Redesigning a minibinder against a bacterial ferredoxin

The target is a bacterial ferredoxin, with the sequence: MDNDPFQSLVKKLKIKPGVKHIFLCADQRRAKCCSYEDGMKSWDYLKNRTAELVREEKINVLRTKANCLRFCFKGPIIVIYPDAVWYHSCTPVVIEKILERHIKQGKVVKEYEINLRFLGKK

The starting minibinder is: GSYYIDVSEMSDEQLEDLIDFLQRFLNMVRRNRDKISPEMLKAYEAAIEADMEFFRAELERRRNQ

In silico complex, binder last:
Amino acid sequence: MDNDPFQSLVKKLKIKPGVKHIFLCADQRRAKCCSYEDGMKSWDYLKNRTAELVREEKINVLRTKANCLRFCFKGPIIVIYPDAVWYHSCTPVVIEKILERHIKQGKVVKEYEINLRFLGKK
Amino acid sequence: GSYYIDVSEMSDEQLEDLIDFLQRFLNMVRRNRDKISPEMLKAYEAAIEADMEFFRAELERRRNQ
């Protein structure tokens, strides 16, 4: 009932054209993409920094900690909607780059971008 | 440089969990459509559905052998 991870964030932040939603995945069950400690460091950083951006710079950005997305490589993983851009190795340093470049300037941080492919793209 | 993930190497369980996550996100967006503009609703729906279709296509390919 009140376990929808998205509802409270939507209510707190106005949804406007251009607003982006950041999902952070820190696999906590089977995948070995990062330790629980490292995942929580990244989540705490993301949570606090996005709150500061909203409060101090009036940037409309949403964030949610997702349960395991099962990428077993190079966690923590971020995906941003509606842009549908996926990022690997999302330590606090990388998160700051994403917030500064992608969220504030609209520029994908290509050195950490994940490109999803089907085998032998045709 | 970019990092590449070949979806053909992902397990059925990985693909199913991603699709389920995206479906739950899509459901949440739709439940809250009165709080977002029609343009934002369309943008979120299109992006979420495209990602789900991408992952579903791989599962369907495996099941049609």
């Amino acid at each position: 009932m009140d376990n929808d991870p998205f509802q409270s964030l939507v209510k707190k932040l106005k949804i406007k054209p251009g607003v982006k939603h950041i999902f952070l995945c820190a696999d906590q069950r089977r995948a070995k993409c990062c330790s629980y400690e490292d995942g929580m460091k990244s989540w705490d950083y993301l949570k606090n920094r996005t709150a500061e951006l909203v409060r101090e710079e009036k940037i409309n950005v949403l964030r949610t900690k997702a349960n395991c997305l099962r990428f077993c490589f190079k966690g923590p993983i971020i995906v941003i909607y509606p842009d549908a851009v996926w990022y690997h190795s999302c330590t606090p340093v990388v998160i700051e780059k994403i917030l500064e470049r992608h969220i504030k300037q609209g520029k994908v941080v290509k050195e950490y971008e994940i490109n999803l492919r089907f085998l032998g793209k045709k | 440089g970019s990092y590449y993930i070949d979806v053909s190497e992902m397990s059925d369980e990985q693909l199913e969990d991603l699709i389920d996550f995206l479906q739950r996100f899509l459901n949440m967006v739709r439940r809250n459509r009165d709080k977002i503009s029609p343009e934002m609703l369309k943008a979120y729906e299109a992006a979420i559905e495209a990602d789900m279709e991408f992952f579903r296509a791989e599962l369907e390919r495996r099941r049609n052998q």

All structures and outcomes described here are computed rather than measured, and real binding may differ.

The first round tries Phe25Arg, and in its presence predicted binding appears diminished. Phe25, in the binder's first helix, sits among the target's Phe6, His21, Phe23 and Tyr81. With arginine there, the complex can no longer be modelled with confidence, so there are no new contacts to read. A ring-lined pocket is probably a poor place to bury a flexible, charged side chain. The starting design remains the current lead.

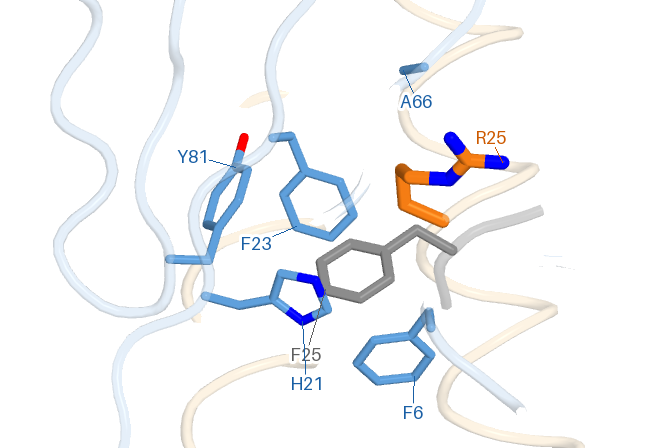
Phe25Arg with the target's Phe6, His21, Phe23, Ala66 and Tyr81; the old side chain is gray, the new one orange and the target's residues blue. Dashes in these pictures mark polar contacts in a single prediction; the text follows the consensus of the predictions, so the two can differ.

With Gln14Tyr in place, predicted binding is weaker than for the current lead. Gln14, earlier in the same helix, hydrogen-bonds to the backbone of the target's Arg70. The tyrosine variant has no reliable placement on the target, which leaves the cause uncertain, but a rigid ring may be unable to reproduce the bond made by the slimmer amide. Gln14 stays.

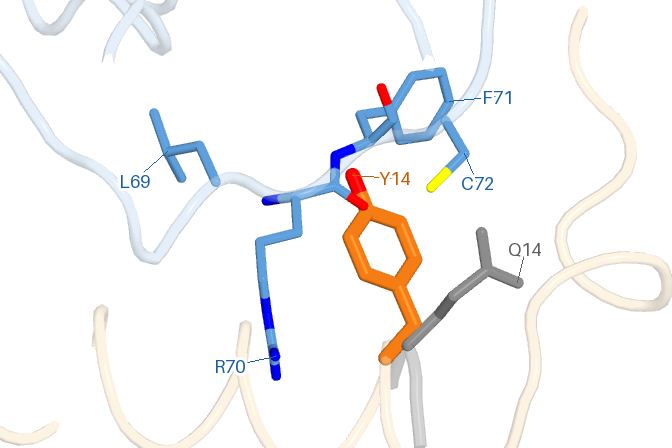
Gln14Tyr with the target's Leu69, Arg70, Phe71 and Cys72.

Introducing Met40Leu leaves the predicted affinity essentially unchanged. From the binder's second helix, Met40 lies along a target loop, touching Ile15, Lys16, Pro17 and Val19. The shorter, branched leucine reaches only Val19. Apparently a modest hydrophobic side chain can do without the other contacts at this stage, but it brings no advantage, and methionine is retained.

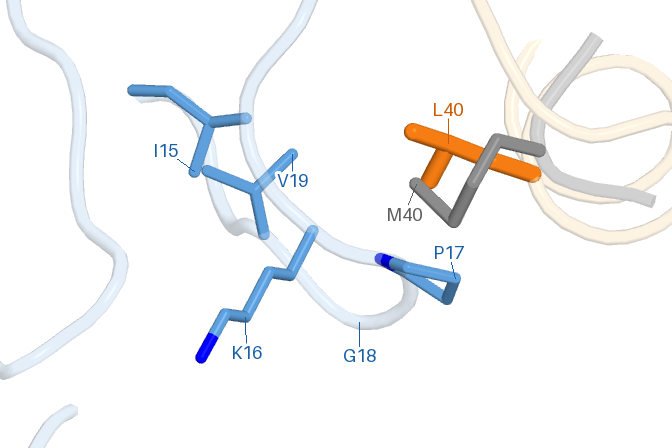
Met40Leu with the target's Ile15, Lys16, Pro17, Gly18 and Val19.

With Arg61Leu, the modelled association seems to hold. Arg61, near the end of the second helix, rests against the target's Phe118, whereas leucine finds no lasting partner. That contact therefore seems to contribute little. The current lead keeps its arginine.

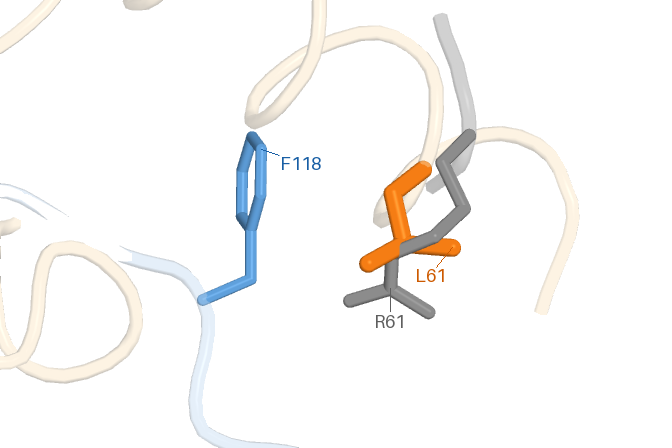
Arg61Leu with the target's Phe118.

Once Asp6Glu is introduced, the design is predicted to bind neither more tightly nor more weakly. Asp6, on the binder's strand, touches the target's Leu119 and hydrogen-bonds to its backbone. Glutamate preserves the charge and the packing, but the hydrogen bond goes, perhaps because the extra methylene displaces the carboxylate. The bond looks dispensable, and the replacement is not adopted.

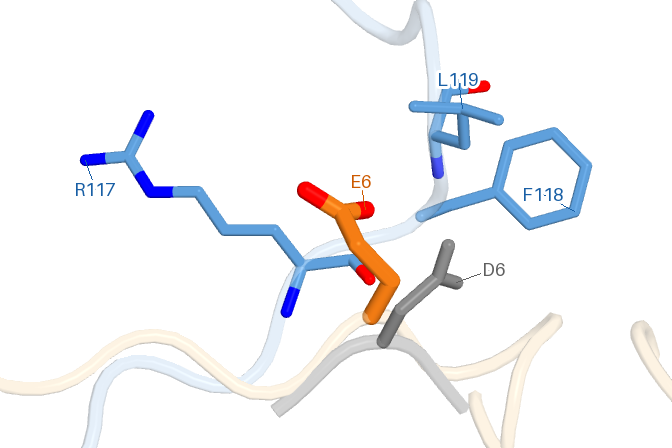
Asp6Glu with the target's Arg117, Phe118 and Leu119.

In the presence of Ser37Asp, predicted binding appears enhanced. Ser37, in the loop between the binder's helices, has no consistent contact with the target. Asp37 lies against the target's Pro17 and makes a backbone-to-backbone hydrogen bond with its Ile15. Since that bond does not use the carboxylate, the benefit may be indirect: aspartate often steadies a turn or the start of a helix, and it could hold this loop where the two backbones can pair. This design becomes the current lead.

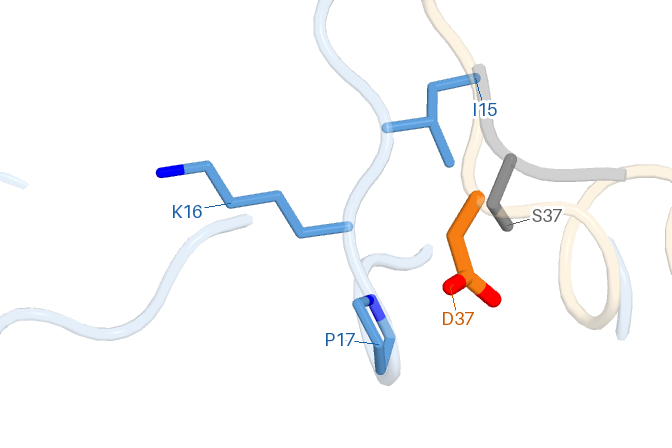
Ser37Asp with the target's Ile15, Lys16 and Pro17.

With Met28Phe in place, predicted binding is about the same as for the current lead. Met28, in the first helix, touches the target's Phe6 and Leu13. The ring keeps both and adds Leu9 and Val10, while the binder's Lys35 picks up the target's Leu13. Across the interface, however, the binder's Asp6 and Val7 lose their hydrogen bonds to the backbone of the target's Leu119 and Arg117, and Val7 leaves the target's Phe118. Gains and losses may cancel, and Met28 stays.

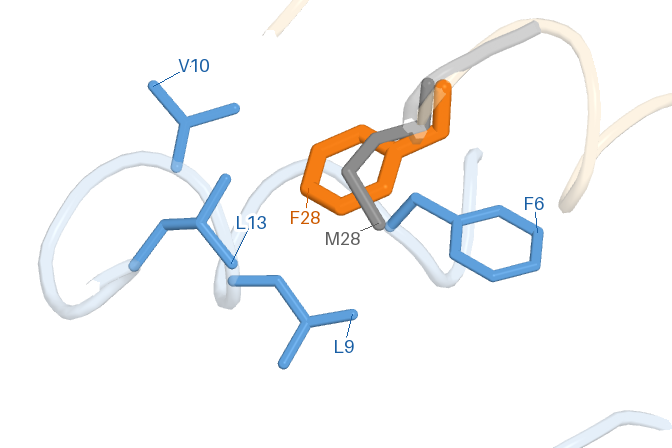
Met28Phe with the target's Phe6, Leu9, Val10 and Leu13.

Introducing Phe25Tyr greatly increases the predicted affinity. In the current lead, Phe25 contacts the target's Phe6, Phe23 and Tyr81. Tyrosine keeps all three, and also packs against the target's His21 and hydrogen-bonds to it. The binder's Lys35 gains a contact with the target's Leu13 as well. Taken with the arginine result, this suggests that hydrogen-bonding capacity alone is not enough: the pocket seems to suit a neutral ring that fills it and presents a hydroxyl to the histidine. Tyr25 joins Asp37 in the current lead.

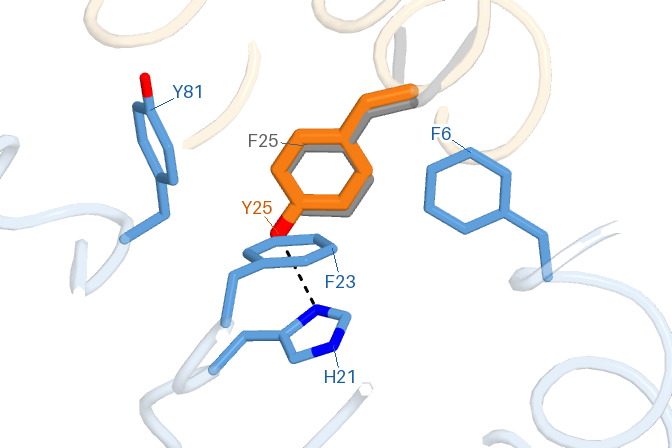
Phe25Tyr with the target's Phe6, His21, Phe23 and Tyr81.

With Tyr3Glu, the predicted association seems to hold steady. Tyr3, on the binder's strand, lies against the target's Phe73, Lys74 and His88, and its backbone pairs with the target's Glu113 and Asn115. Glutamate preserves that pairing and the Lys74 and His88 contacts, and adds a salt bridge to Lys74 and another hydrogen bond to Asn115. It gives up Phe73, and the binder's Met10 loses the target's Phe71. This looks like an even trade of hydrophobic packing for polar contacts, so Tyr3 remains.

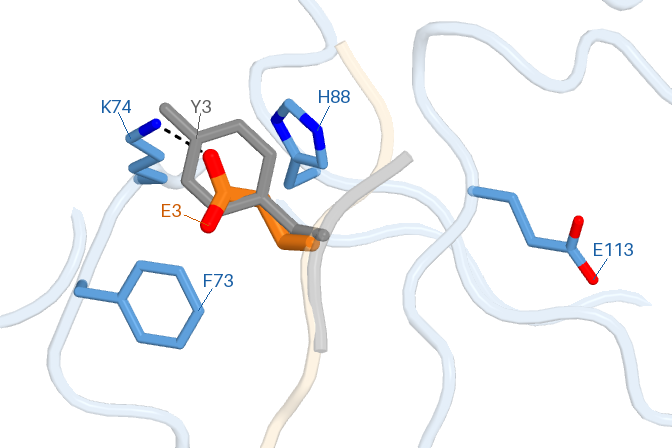
Tyr3Glu with the target's Phe73, Lys74, His88 and Glu113.

Once Met28Phe is introduced again, now alongside Tyr25, the design is predicted to be neither a tighter nor a weaker binder. Here methionine touches the target's Phe6 and Val10, and phenylalanine extends this to Leu9 and Leu13, while the binder's Asn32 loses the target's Val10. In both backgrounds, then, the ring covers more of this hydrophobic patch with no net gain, which suggests methionine is already sufficient. It is kept.

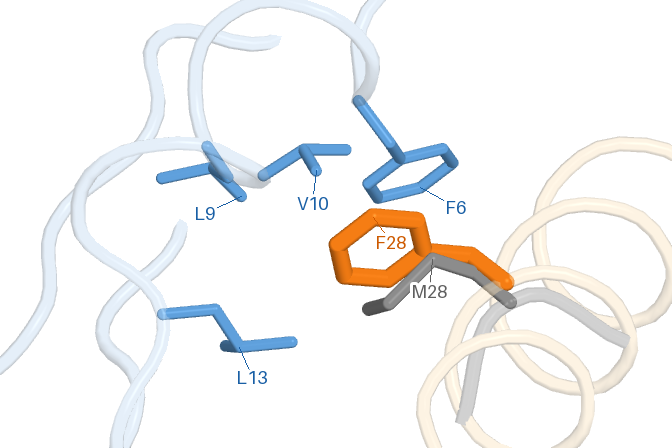
Met28Phe with the target's Phe6, Leu9, Val10 and Leu13.

In the presence of Tyr44Leu, predicted binding appears reduced. Tyr44 reaches from the second helix to the target's Ile15, His21, Tyr81 and Pro82, and hydrogen-bonds to the backbone of the target's Val19, His21 and Tyr81. Leucine has neither the reach nor the hydroxyl, and retains only the packing with Tyr81 and Pro82. Nearby, the binder's Lys35, Asp37 and Met40 lose the target's Leu13, Lys16 and Pro17, respectively. The tyrosine probably anchors this whole corner of the interface, and it stays.

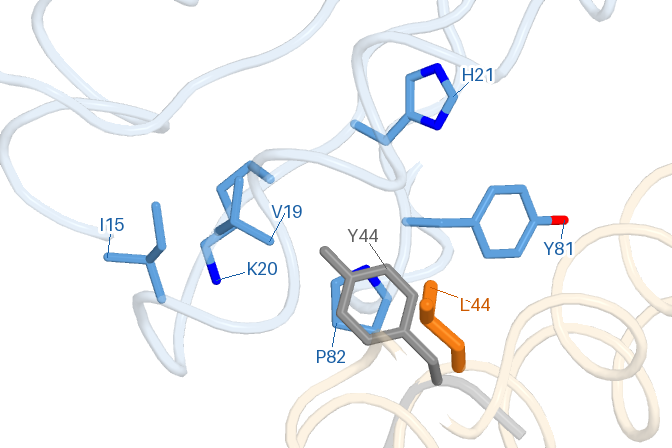
Tyr44Leu with the target's Ile15, Val19, Lys20, His21, Tyr81 and Pro82.

With Ser2Ala in place, predicted binding roughly matches that of the current lead. Ser2, just before the binder's strand, hydrogen-bonds to the target's Asn115, while alanine makes no persistent contact. The binder's Tyr3 also loses its backbone bond to the target's Glu113, and its Ser8 and Leu18 lose the target's Phe118 and Trp86. The contacts do not explain why these losses cost so little. Serine is retained.

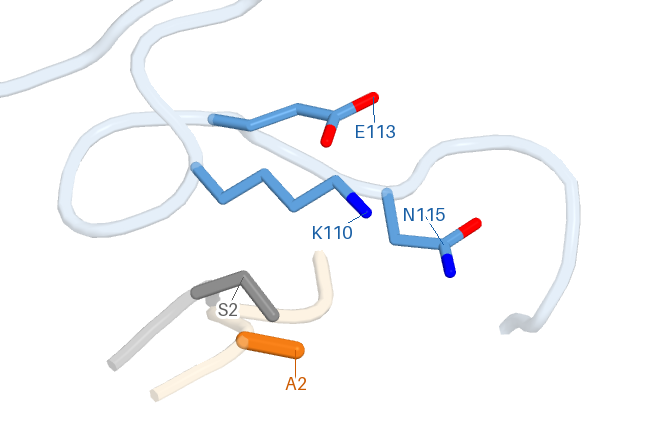
Ser2Ala with the target's Lys110, Glu113 and Asn115.

Introducing Phe54Leu makes no clear difference to the predicted affinity. Phe54, in the second helix, covers the target's Leu116 and Arg117. Leucine holds on to Leu116 alone, and the binder's Tyr3 loses the target's His88. A hydrophobic partner for Leu116 may be all this position needs, aromatic or not. The current lead is unchanged.

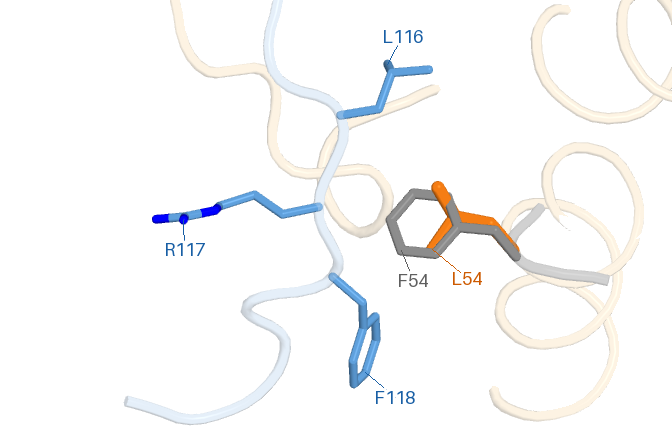
Phe54Leu with the target's Leu116, Arg117 and Phe118.

With Ser8Ala, the computed association seems to hold. Ser8 sits in the loop after the binder's strand and touches the target's Phe118, and alanine does the same. The hydroxyl makes no hydrogen bond to the target, which probably explains why it is not missed. The replacement is not carried forward.

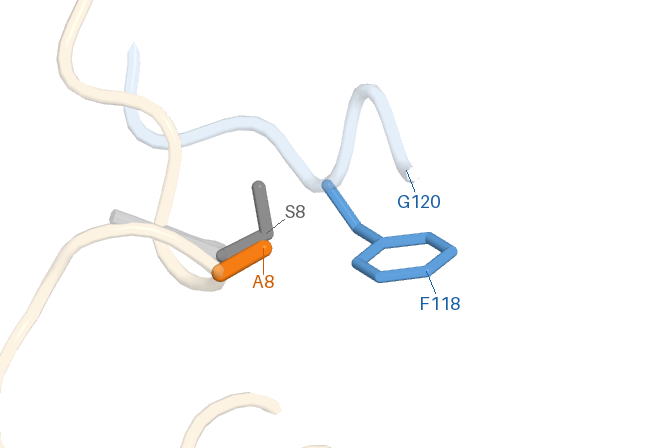
Ser8Ala with the target's Phe118 and Gly120.

Once Arg61Trp is introduced, the binder is expected to be about as tight as before. Arginine's contact with the target's Phe118 gives way to tryptophan's with the target's Lys122. The binder's Glu58 gains a salt bridge to that lysine, while its Ser8 loses the target's Phe118. With arginine, leucine and tryptophan all faring alike, position 61 looks peripheral, and Arg61 stays.

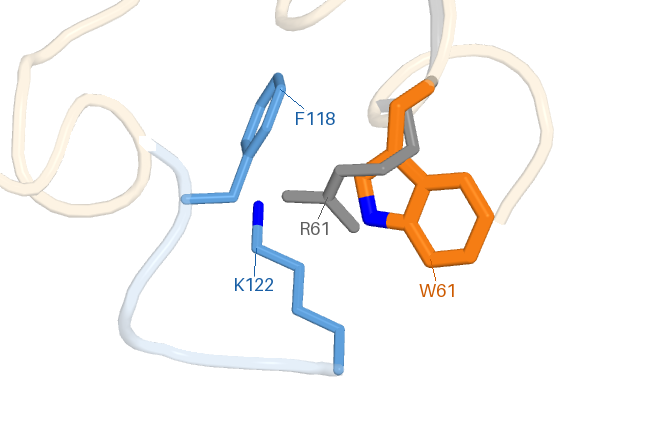
Arg61Trp with the target's Phe118 and Lys122.

In the presence of Met40Trp, predicted binding appears sharply diminished. In the current lead, Met40 fits against the target's Ile15, Pro17, Gly18, Val19 and Pro82. Tryptophan keeps Ile15 and Val19, adds Lys16 and hydrogen-bonds to the Val19 backbone, but loses the rest. More tellingly, the binder's Tyr25 loses its hydrogen bond to the target's His21 and its packing with both His21 and Tyr81, and now touches the target's Thr64. The binder's Tyr44 gains a hydrogen bond to the His21 side chain, and its Val29 meets the target's Phe6, but these evidently do not compensate. Since leucine was tolerated earlier, the likely problem is bulk, with the indole shifting the binder enough to unseat Tyr25. Met40 is kept.

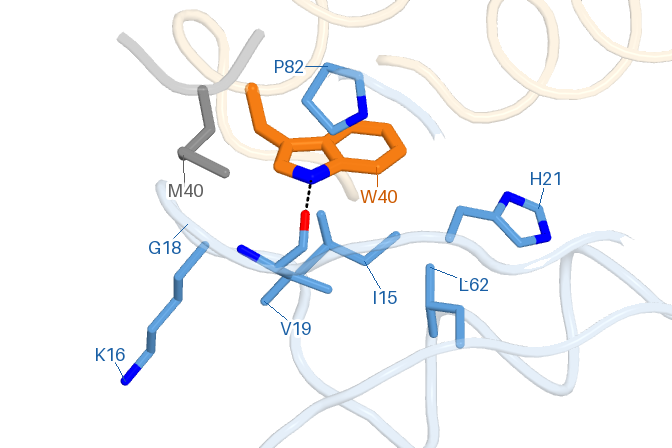
Met40Trp with the target's Ile15, Lys16, Gly18, Val19, His21, Leu62 and Pro82.

With Val7Leu in place, predicted binding is comparable to that of the current lead. Val7, just past the binder's strand, touches the target's Leu116 and pairs backbone to backbone with its Arg117. Leucine maintains neither contact, and the binder's Tyr4, Ile5 and Asp6 lose, respectively, packing with the target's Arg117, packing with its Leu116 and the bond to its Leu119 backbone. This end of the strand may have some slack, though the contacts alone do not account for the neutral result. Valine remains.

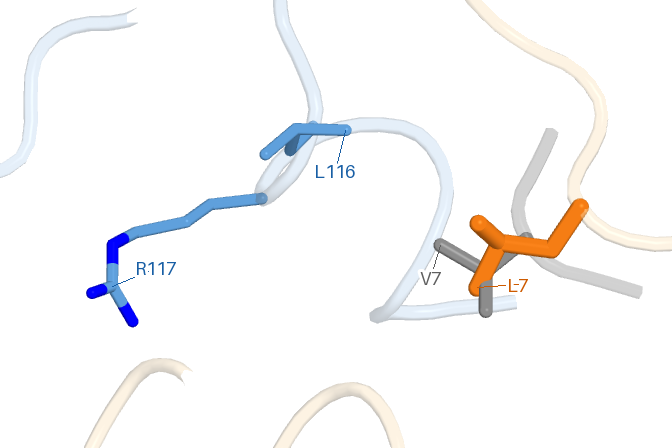
Val7Leu with the target's Leu116 and Arg117.

Introducing Ile48Phe greatly decreases the predicted affinity. Ile48, in the second helix, packs against the target's Tyr81, and so does phenylalanine, so the difference shows up elsewhere. The binder's Tyr25 loses its own contact with that tyrosine, and its Lys35 loses both a hydrogen bond to the target's Val10 backbone and packing with the target's Leu13. The larger ring probably crowds the space around Tyr81 and displaces the first helix. Ile48 stays.

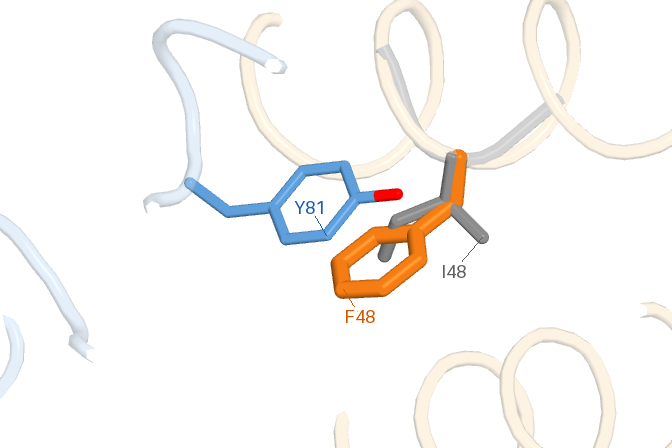
Ile48Phe with the target's Tyr81.

The best design overall carries Phe25Tyr/Ser37Asp. Its interface is modelled with confidence, and it is predicted to bind far better than the starting design. Its sequence is: GSYYIDVSEMSDEQLEDLIDFLQRYLNMVRRNRDKIDPEMLKAYEAAIEADMEFFRAELERRRNQ

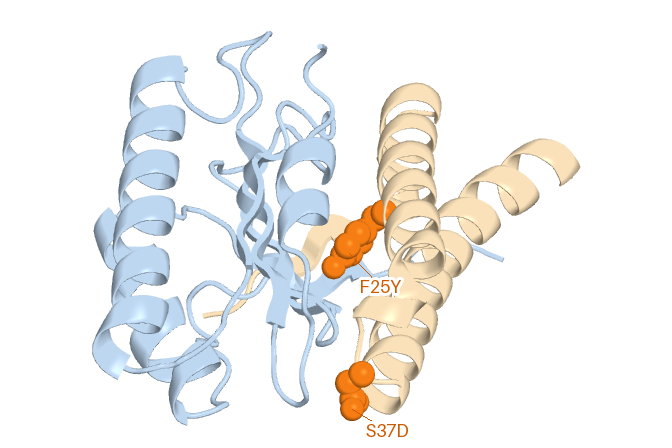
The whole final complex, with the target in pale blue, the binder in pale orange and the side chains that differ from the start as orange spheres.

For this target, the predictions favor a closely fitted core around its His21 and Tyr81. On the binder, that means tyrosine at 25, filling the aromatic pocket and bonding to the histidine, and tyrosine at 44, reaching the target's backbone. Around them, they favor hydrophobic side chains of moderate size, methionine or leucine at 40 and isoleucine at 48. Aspartate is preferred to serine at 37, where the binder's loop pairs with the target's Ile15, and glutamine to tyrosine at 14, beside the target's Arg70.

The final model also relies on the binder's strand pairing with the target from Glu113 to Arg117, and on hydrophobic packing by the binder's Ile5, Leu18, Phe21 and Phe55, though none of those four was varied. Binder positions 2, 3, 6, 7, 8, 28, 54 and 61 tolerate the replacements tried without any predicted gain. What the predictions argue against is arginine in the pocket at 25, trading the reach and hydroxyl of Tyr44 for leucine, and bulky rings at 14, 40 or 48. At the last two, a larger side chain can keep touching the target while apparently costing Tyr25 its fit.